User: The target is a DUF1127 domain-containing protein from Paracoccaceae.

Target sequence: MAYISSHRTNGNVADLLAKVVATVKDALHRRTVYTRTLRELQSLNDRELNDLGMSRASLRHIAHEAAYGL

Starting nanobody, numbered sequentially: QVQLVESVGGLVQPGDSLRLSCAASGPDFNLYLLAWFRQVPGKEREFVSHILTPSFIKYADSVEGRFTISRDSAKRTVYLQMNTLAPEDTAAYYCAAAGLSRLLSTRPEDYGSWGQGTLVTVSS

Here is the predicted structure of the unmutated complex.
Amino acid sequence: MAYISSHRTNGNVADLLAKVVATVKDALHRRTVYTRTLRELQSLNDRELNDLGMSRASLRHIAHEAAYGL
Amino acid sequence: QVQLVESVGGLVQPGDSLRLSCAASGPDFNLYLLAWFRQVPGKEREFVSHILTPSFIKYADSVEGRFTISRDSAKRTVYLQMNTLAPEDTAAYYCAAAGLSRLLSTRPEDYGSWGQGTLVTVSS
Repeated sequence: MAYISSHRTNGNVADLLAKVVATVKDALHRRTVYTRTLRELQSLNDRELNDLGMSRASLRHIAHEAAYGL
Repeated sequence: QVQLVESVGGLVQPGDSLRLSCAASGPDFNLYLLAWFRQVPGKEREFVSHILTPSFIKYADSVEGRFTISRDSAKRTVYLQMNTLAPEDTAAYYCAAAGLSRLLSTRPEDYGSWGQGTLVTVSS
């Protein structure tokens, strides 16, 4: 029991930490995609947005789609 | 540093449809504007379409209404559905990627990554 628990505990802790790190990295990456996409969309002037058939009201939705796929 | 690989193209008859796909490998798929270009021998590469999200898409006038671009983040793939193909659509088709500072670009020189190209032939 102690032998199996000791090995599982060491392996489970390392695996769990790796999963937590990957999850945090993914969340930070998606936030980066959101903020950078929104910044670039907001840099477009009204003529450029009109030529794309877009409004400033929709830019946050588009940035959210880019980051999160919704 | 994204690597792009197009699907095999084809030989089709006028009026037929064909779907191209482009698999992207490398980090940060969601940080790229993804595009299709095409090139007829002896001419410059021509913009076909690009996509950032389903709500941010542009088509060249010559293909609008006939072609549909889409992307699938889970599969890291961009698609070009080509309907009502005509002989003038015969070209080498290229998948390309550009960074987020290039959201309006339709020029080949603004795209930093390219696939190998795939030939689509529409018989006349």

Model: All structures and binding effects here are predictions, not measurements, and may be mistaken.

User: What does L31S+L100H do in the first round?

Model: Binder Leu31 touches target Val33, and binder Leu100 meets target Arg36 and Thr37. Predicted binding is greatly reduced, with no reliable pose. The polar replacements probably sacrifice hydrophobic packing, and neither is kept.

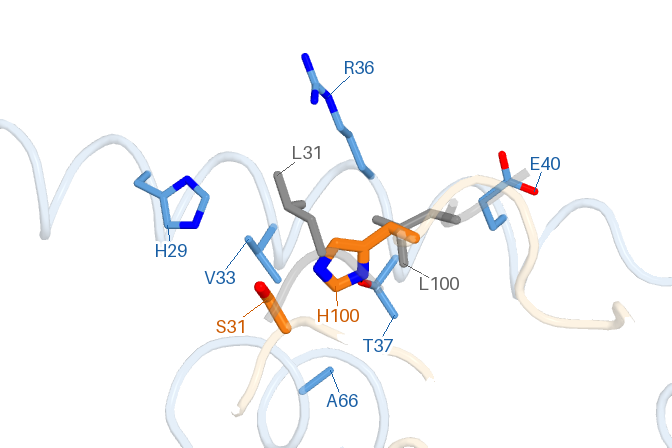
L31S+L100H near target Val33, Arg36 and Thr37, with old side chains gray, new ones orange and target residues blue. These views use one predicted model apiece and draw its polar contacts as dashes; some don't hold up in repeat predictions, and the text doesn't count them.

User: And P54R+F56H?

Model: Binder Pro54 grazes target Glu65, while binder Phe56 sits against target Leu41, Leu52, Met54 and Ile62. The pair sharply reduces predicted binding and leaves the pose uncertain. Histidine may be too polar for that hydrophobic patch.

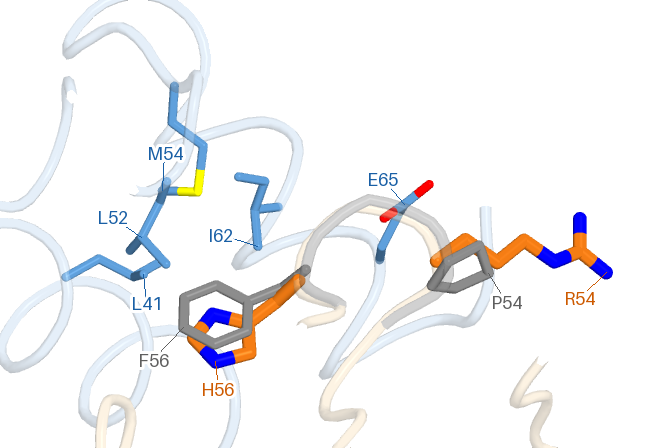
P54R+F56H overlaid on the earlier pose, near target Leu41, Ile62 and Glu65.

User: What about D28P+F56R?

Model: Binder Asp28 hydrogen-bonds to target His29, and binder Phe56 covers the hydrophobic patch. Predicted binding is much reduced, without a dependable pose. Burying a charge and losing a hydrogen bond could both contribute.

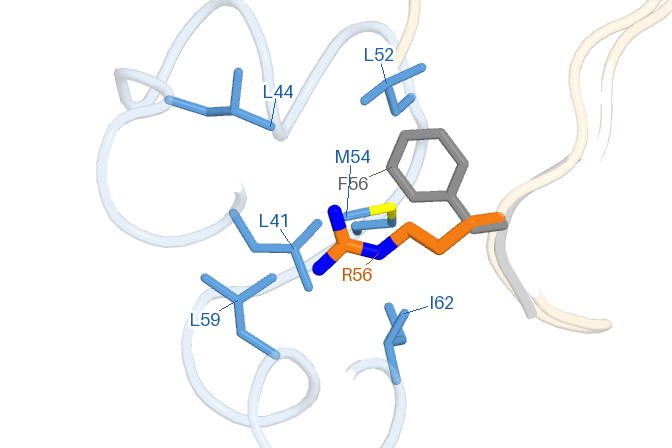
F56R overlaid on the earlier pose, near target Leu41, Leu52, Met54 and Ile62.

User: How does S55G+F56Y fare?

Model: Binder Ser55, next to Phe56 on the patch, hydrogen-bonds to target Glu65 through backbone and side chain. Predicted binding is reduced, and the new contacts are uncertain. Glycine removes a bonding hydroxyl, while tyrosine adds one where it may be poorly accommodated.

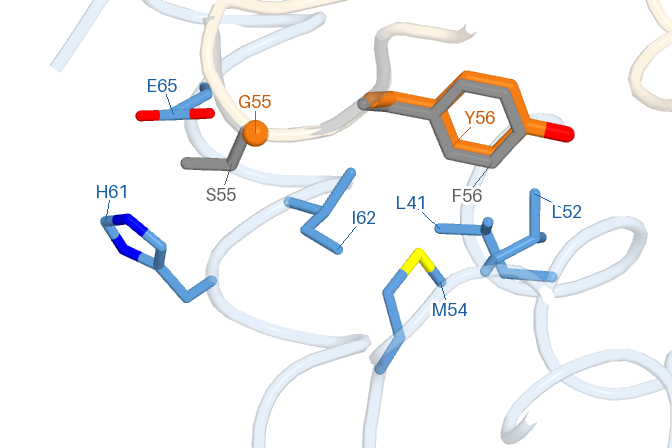
S55G+F56Y overlaid on the earlier pose, near target Met54, Ile62 and Glu65.

User: What happens with N30V+L104Q?

Model: Binder Asn30 touches target Val33, and binder Leu104 lies against target Leu44, Glu48 and Leu52. Here predicted binding is strongly reduced, and no clear pose emerges. Glutamine plausibly suits the target's leucines poorly, though its effect is not isolated.

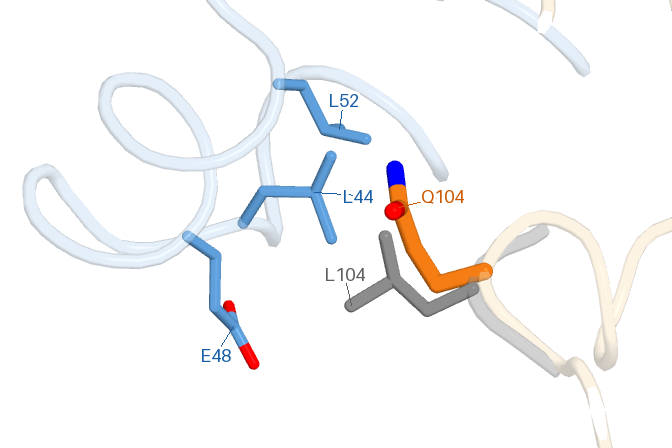
L104Q overlaid on the earlier pose, near target Leu44, Glu48 and Leu52.

User: And L103T+L104F?

Model: Binder Leu103 contacts target Glu40 and Leu41, while binder Leu104 reaches target Leu44, Glu48 and Leu52. These replacements reduce predicted binding, leaving no trustworthy pose. Threonine may be too short, or phenylalanine too bulky.

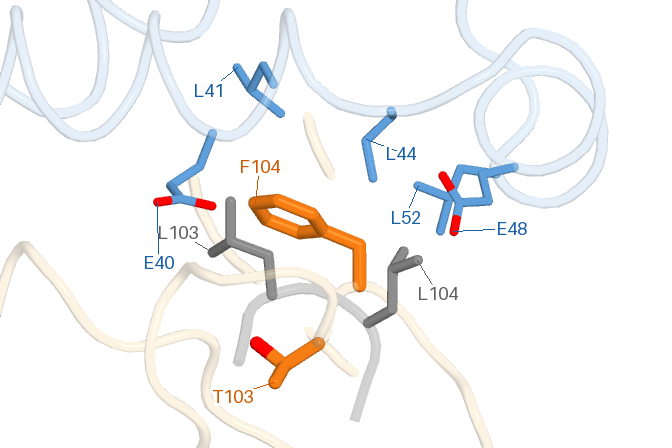
L103T+L104F near target Glu40, Leu41, Leu44 and Leu52.

User: What does L31I+F56L do?

Model: Binder Leu31 rests on target Val33, and binder Phe56 on the hydrophobic patch. Predicted binding is greatly reduced, with the pose unresolved. Both replacements are nonpolar, so shape probably matters too.

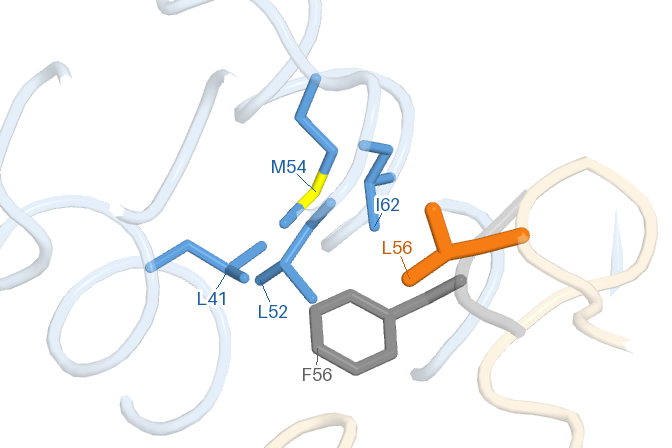
F56L near target Leu41, Leu52, Met54 and Ile62.

User: How about L100I+L104I?

Model: Binder Leu100 meets target Arg36 and Thr37, and binder Leu104 meets target Leu44, Glu48 and Leu52. The result is much reduced predicted binding and no reliable pose. Branching nearer the backbone may disturb packing at one site or both.

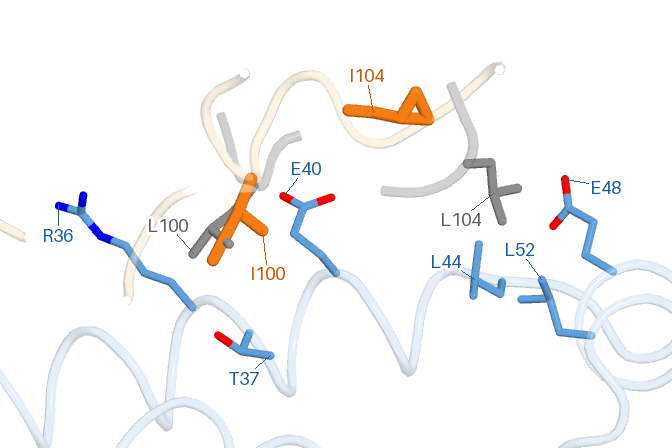
L100I+L104I overlaid on the earlier pose, near target Arg36, Thr37, Leu44 and Leu52.

User: And S101R+L103K?

Model: Binder Ser101 brushes target Glu40, and binder Leu103 lies against target Glu40 and Leu41. Predicted binding is sharply reduced, with no dependable placement. Any attraction to the glutamate seems insufficient to offset lost packing or added bulk.

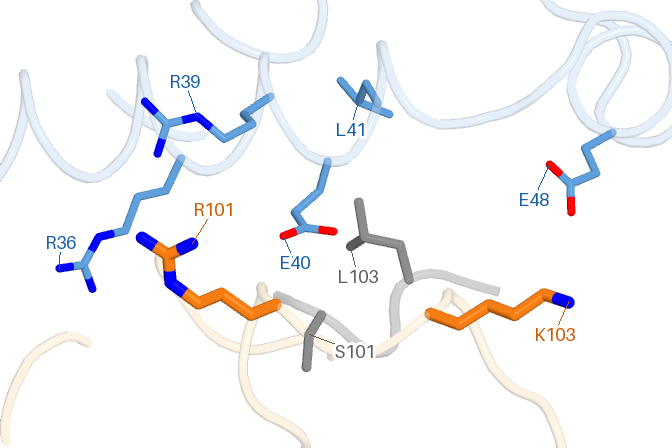
S101R+L103K overlaid on the earlier pose, near target Arg36, Glu40 and Leu41.

User: What comes of L100F+S101P?

Model: Binder Leu100 and Ser101 face a target helix, the first touching Arg36 and Thr37, the second skimming Glu40. This round greatly reduces predicted binding and gives no clear pose. The ring may crowd the helix, or proline may distort the binder's CDR3 loop.

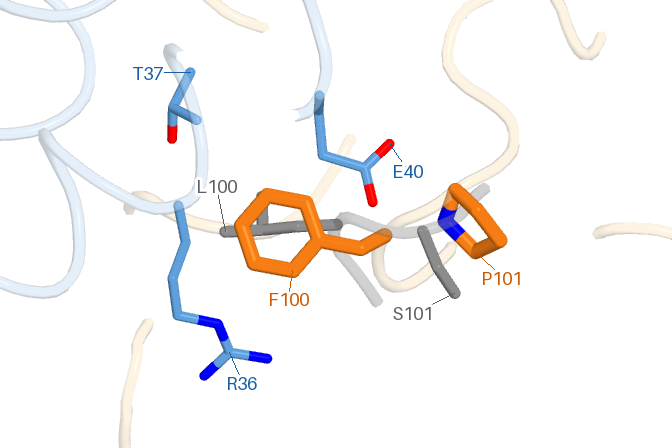
L100F+S101P near target Arg36, Thr37 and Glu40.

User: What about N30S+F56Y?

Model: Binder Asn30 contacts target Val33, and binder Phe56 occupies the hydrophobic patch. Predicted binding is strongly reduced, and the pose is uncertain. Both pairs containing this tyrosine lose ground, which suggests its hydroxyl is unwelcome.

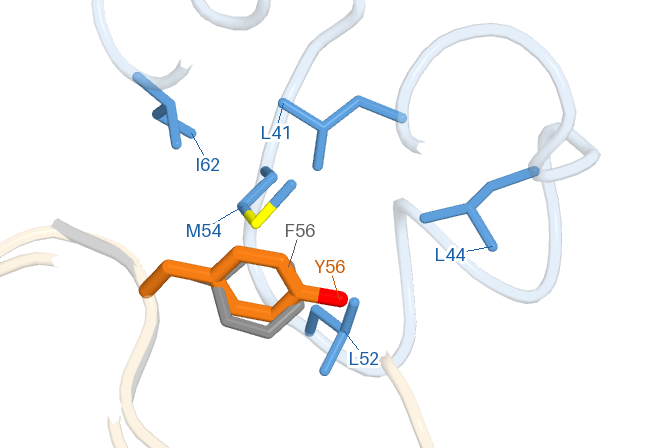
F56Y overlaid on the earlier pose, near target Leu41, Leu52, Met54 and Ile62.

User: And T53S+L103V?

Model: Binder Thr53 hydrogen-bonds to target Glu65 and touches Ala66 beside it, while binder Leu103 meets target Glu40 and Leu41. Predicted binding is much reduced, without a trustworthy pose. Each side chain loses a carbon, possibly loosening the fit.

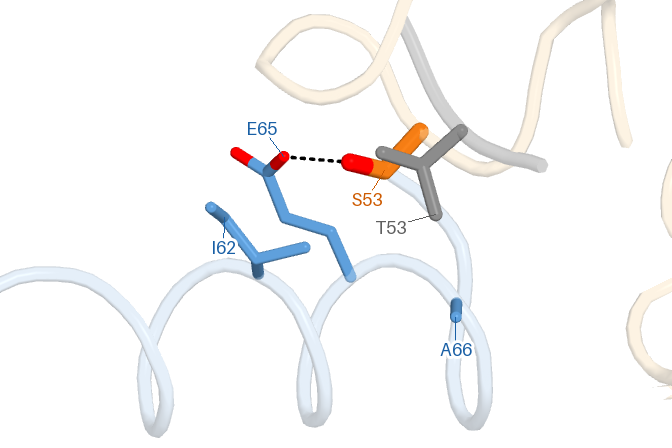
T53S near target Ile62, Glu65 and Ala66.

User: How does S55I+L104F fare?

Model: Binder Ser55 hydrogen-bonds to target Glu65, and binder Leu104 touches target Leu44, Glu48 and Leu52. The pair greatly reduces predicted binding, with contacts unresolved. A lost hydroxyl or an oversized ring could explain it. The starting nanobody remains the best design so far.

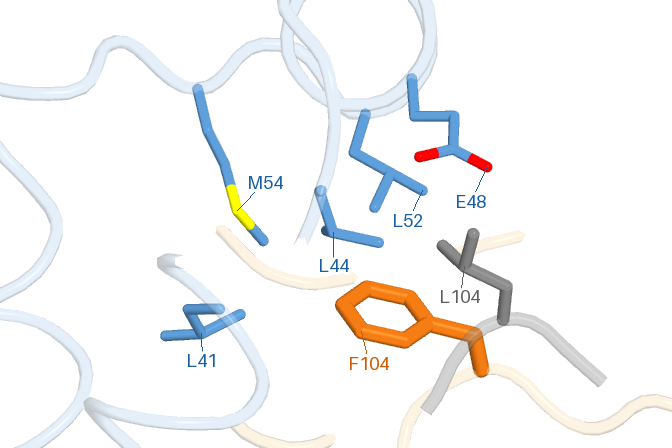
L104F near target Leu44, Glu48 and Leu52.

User: What about N30E+L104I?

Model: Binder Asn30 touches target Val33, and binder Leu104 touches target Leu44, Glu48 and Leu52. Predicted binding is improved, making this the best design so far.

Both new residues keep those contacts. Binder Glu30 adds a hydrogen bond to target His29 and a salt bridge to target Arg30, and binder Leu31 now reaches target Arg36. The glutamate's charge and longer reach are a plausible cause, though neither replacement is tested alone.

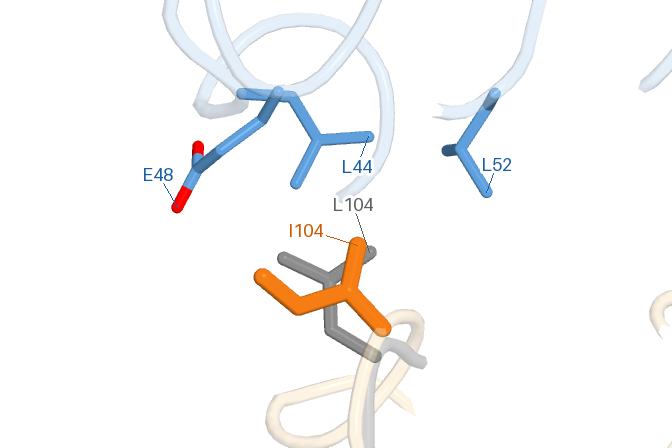
L104I near target Leu44, Glu48 and Leu52.

User: On that design, what does D28P+P54G do?

Model: Binder Asp28 now only grazes target His29, as binder Pro54 does target Glu65. Predicted binding is sharply reduced, with no reliable pose. Such light contacts explain little, but adding and removing prolines may reshape the loops.

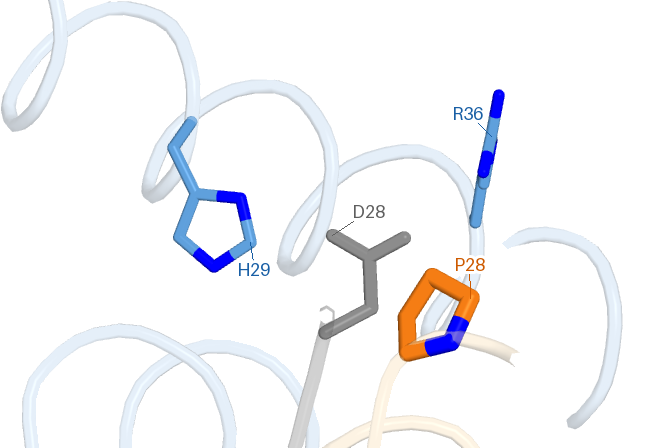
D28P near target His29 and Arg36.

User: And F56G+L100K?

Model: Binder Phe56 covers the hydrophobic patch, and binder Leu100 now contacts target Arg36, Thr37 and Glu40. Against the best design so far, predicted binding is greatly reduced.

Binder Gly56 scarcely reaches the patch, although the binder's His50 and Leu52 gain contacts there. Binder Lys100 sits close to the positive target Arg36, which loses its contact with binder Leu31. Lost ring packing and charge repulsion are the likely costs.

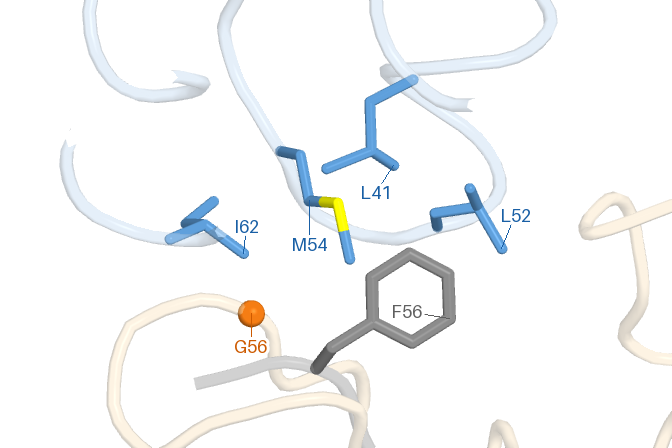
F56G near target Leu41, Leu52, Met54 and Ile62.

User: What happens with L33I+L34M?

Model: Binder Leu33 and Leu34 have no consistent contact with the target. The pair improves predicted binding and is carried forward. Neither new residue makes steady contact either, so the contacts do not explain the gain. An effect on how the CDR1 loop is supported is possible.

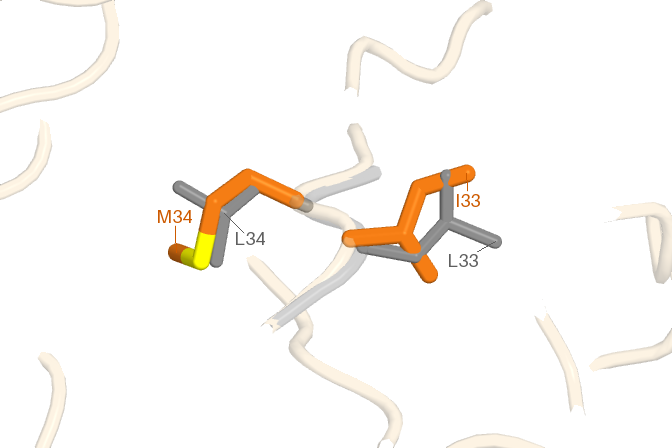
L33I+L34M, with no target residue close enough to draw.

User: How about E30N+L31Y?

Model: Binder Glu30 engages target His29, Arg30 and Val33, and binder Leu31 lies against target Val33 and Arg36. Predicted binding is strongly reduced, so neither replacement is kept.

Binder Asn30 only brushes target Arg30, Val33, Ala66 and Ala67. Binder Tyr31 retains just target Val33, and binder Leu100 loses target Glu40. The missing salt bridge and hydrogen bond probably matter, and the ring may also shift nearby packing.

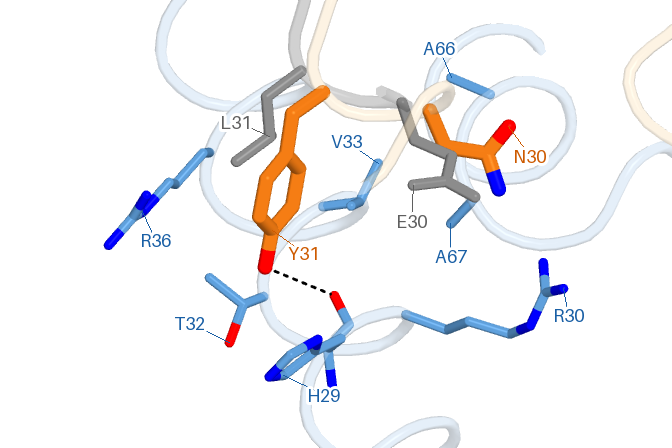
E30N+L31Y near target His29, Arg30, Val33 and Arg36.

User: And D28L+E30Q?

Model: Binder Asp28 skims target His29, while binder Glu30 bonds to target His29 and Arg30 and touches target Val33. Predicted binding is much reduced, with no dependable pose. Removing both negative charges plausibly weakens attraction to this basic stretch of the target.

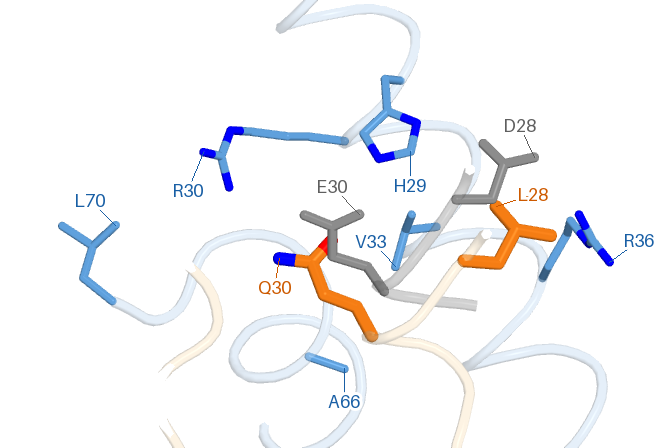
D28L+E30Q near target His29, Arg30 and Val33.

User: Which design is best overall?

Model: It carries N30E+L33I+L34M+L104I. Predicted binding is greatly improved over the start, with moderate confidence in the modelled interface.

Final sequence: QVQLVESVGGLVQPGDSLRLSCAASGPDFELYIMAWFRQVPGKEREFVSHILTPSFIKYADSVEGRFTISRDSAKRTVYLQMNTLAPEDTAAYYCAAAGLSRLISTRPEDYGSWGQGTLVTVSS

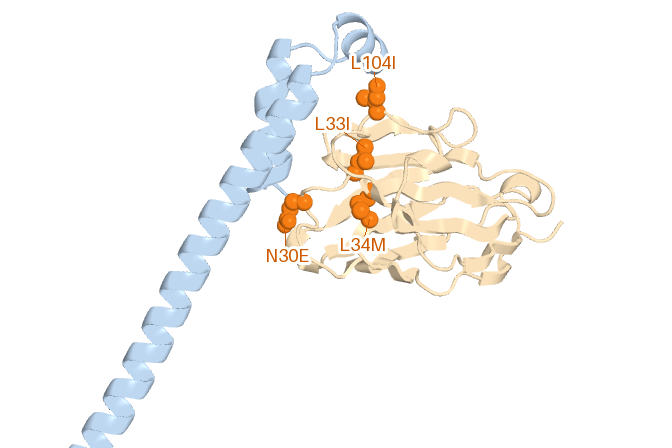
The final complex, with the target pale blue, the binder pale orange and side chains that differ from the start as orange spheres.

User: What does this target want from a binder?

Model: The predictions favor a closely fitted hydrophobic center. Binder Phe56 covers target Leu41, Leu52, Met54 and Ile62. Binder leucines at 31, 100 and 103 follow the target from Val33 through Arg36, Thr37 and Glu40 to Leu44, and an aliphatic residue at binder 104, here isoleucine, meets target Leu44 and Glu48.

Around that center, they favor glutamate at binder 30 for target His29 and Arg30, and the small hydroxyl side chains of binder Thr53 and Ser55 for target Glu65. Binder Ile33 and Met34 are favored together, without steady target contact.

They disfavor replacing binder Phe56, putting polar, charged or aromatic residues at the aliphatic contact positions, neutralizing binder Asp28 and Glu30, and adding or removing loop prolines. Every round pairs two replacements, so each single-position preference remains an inference.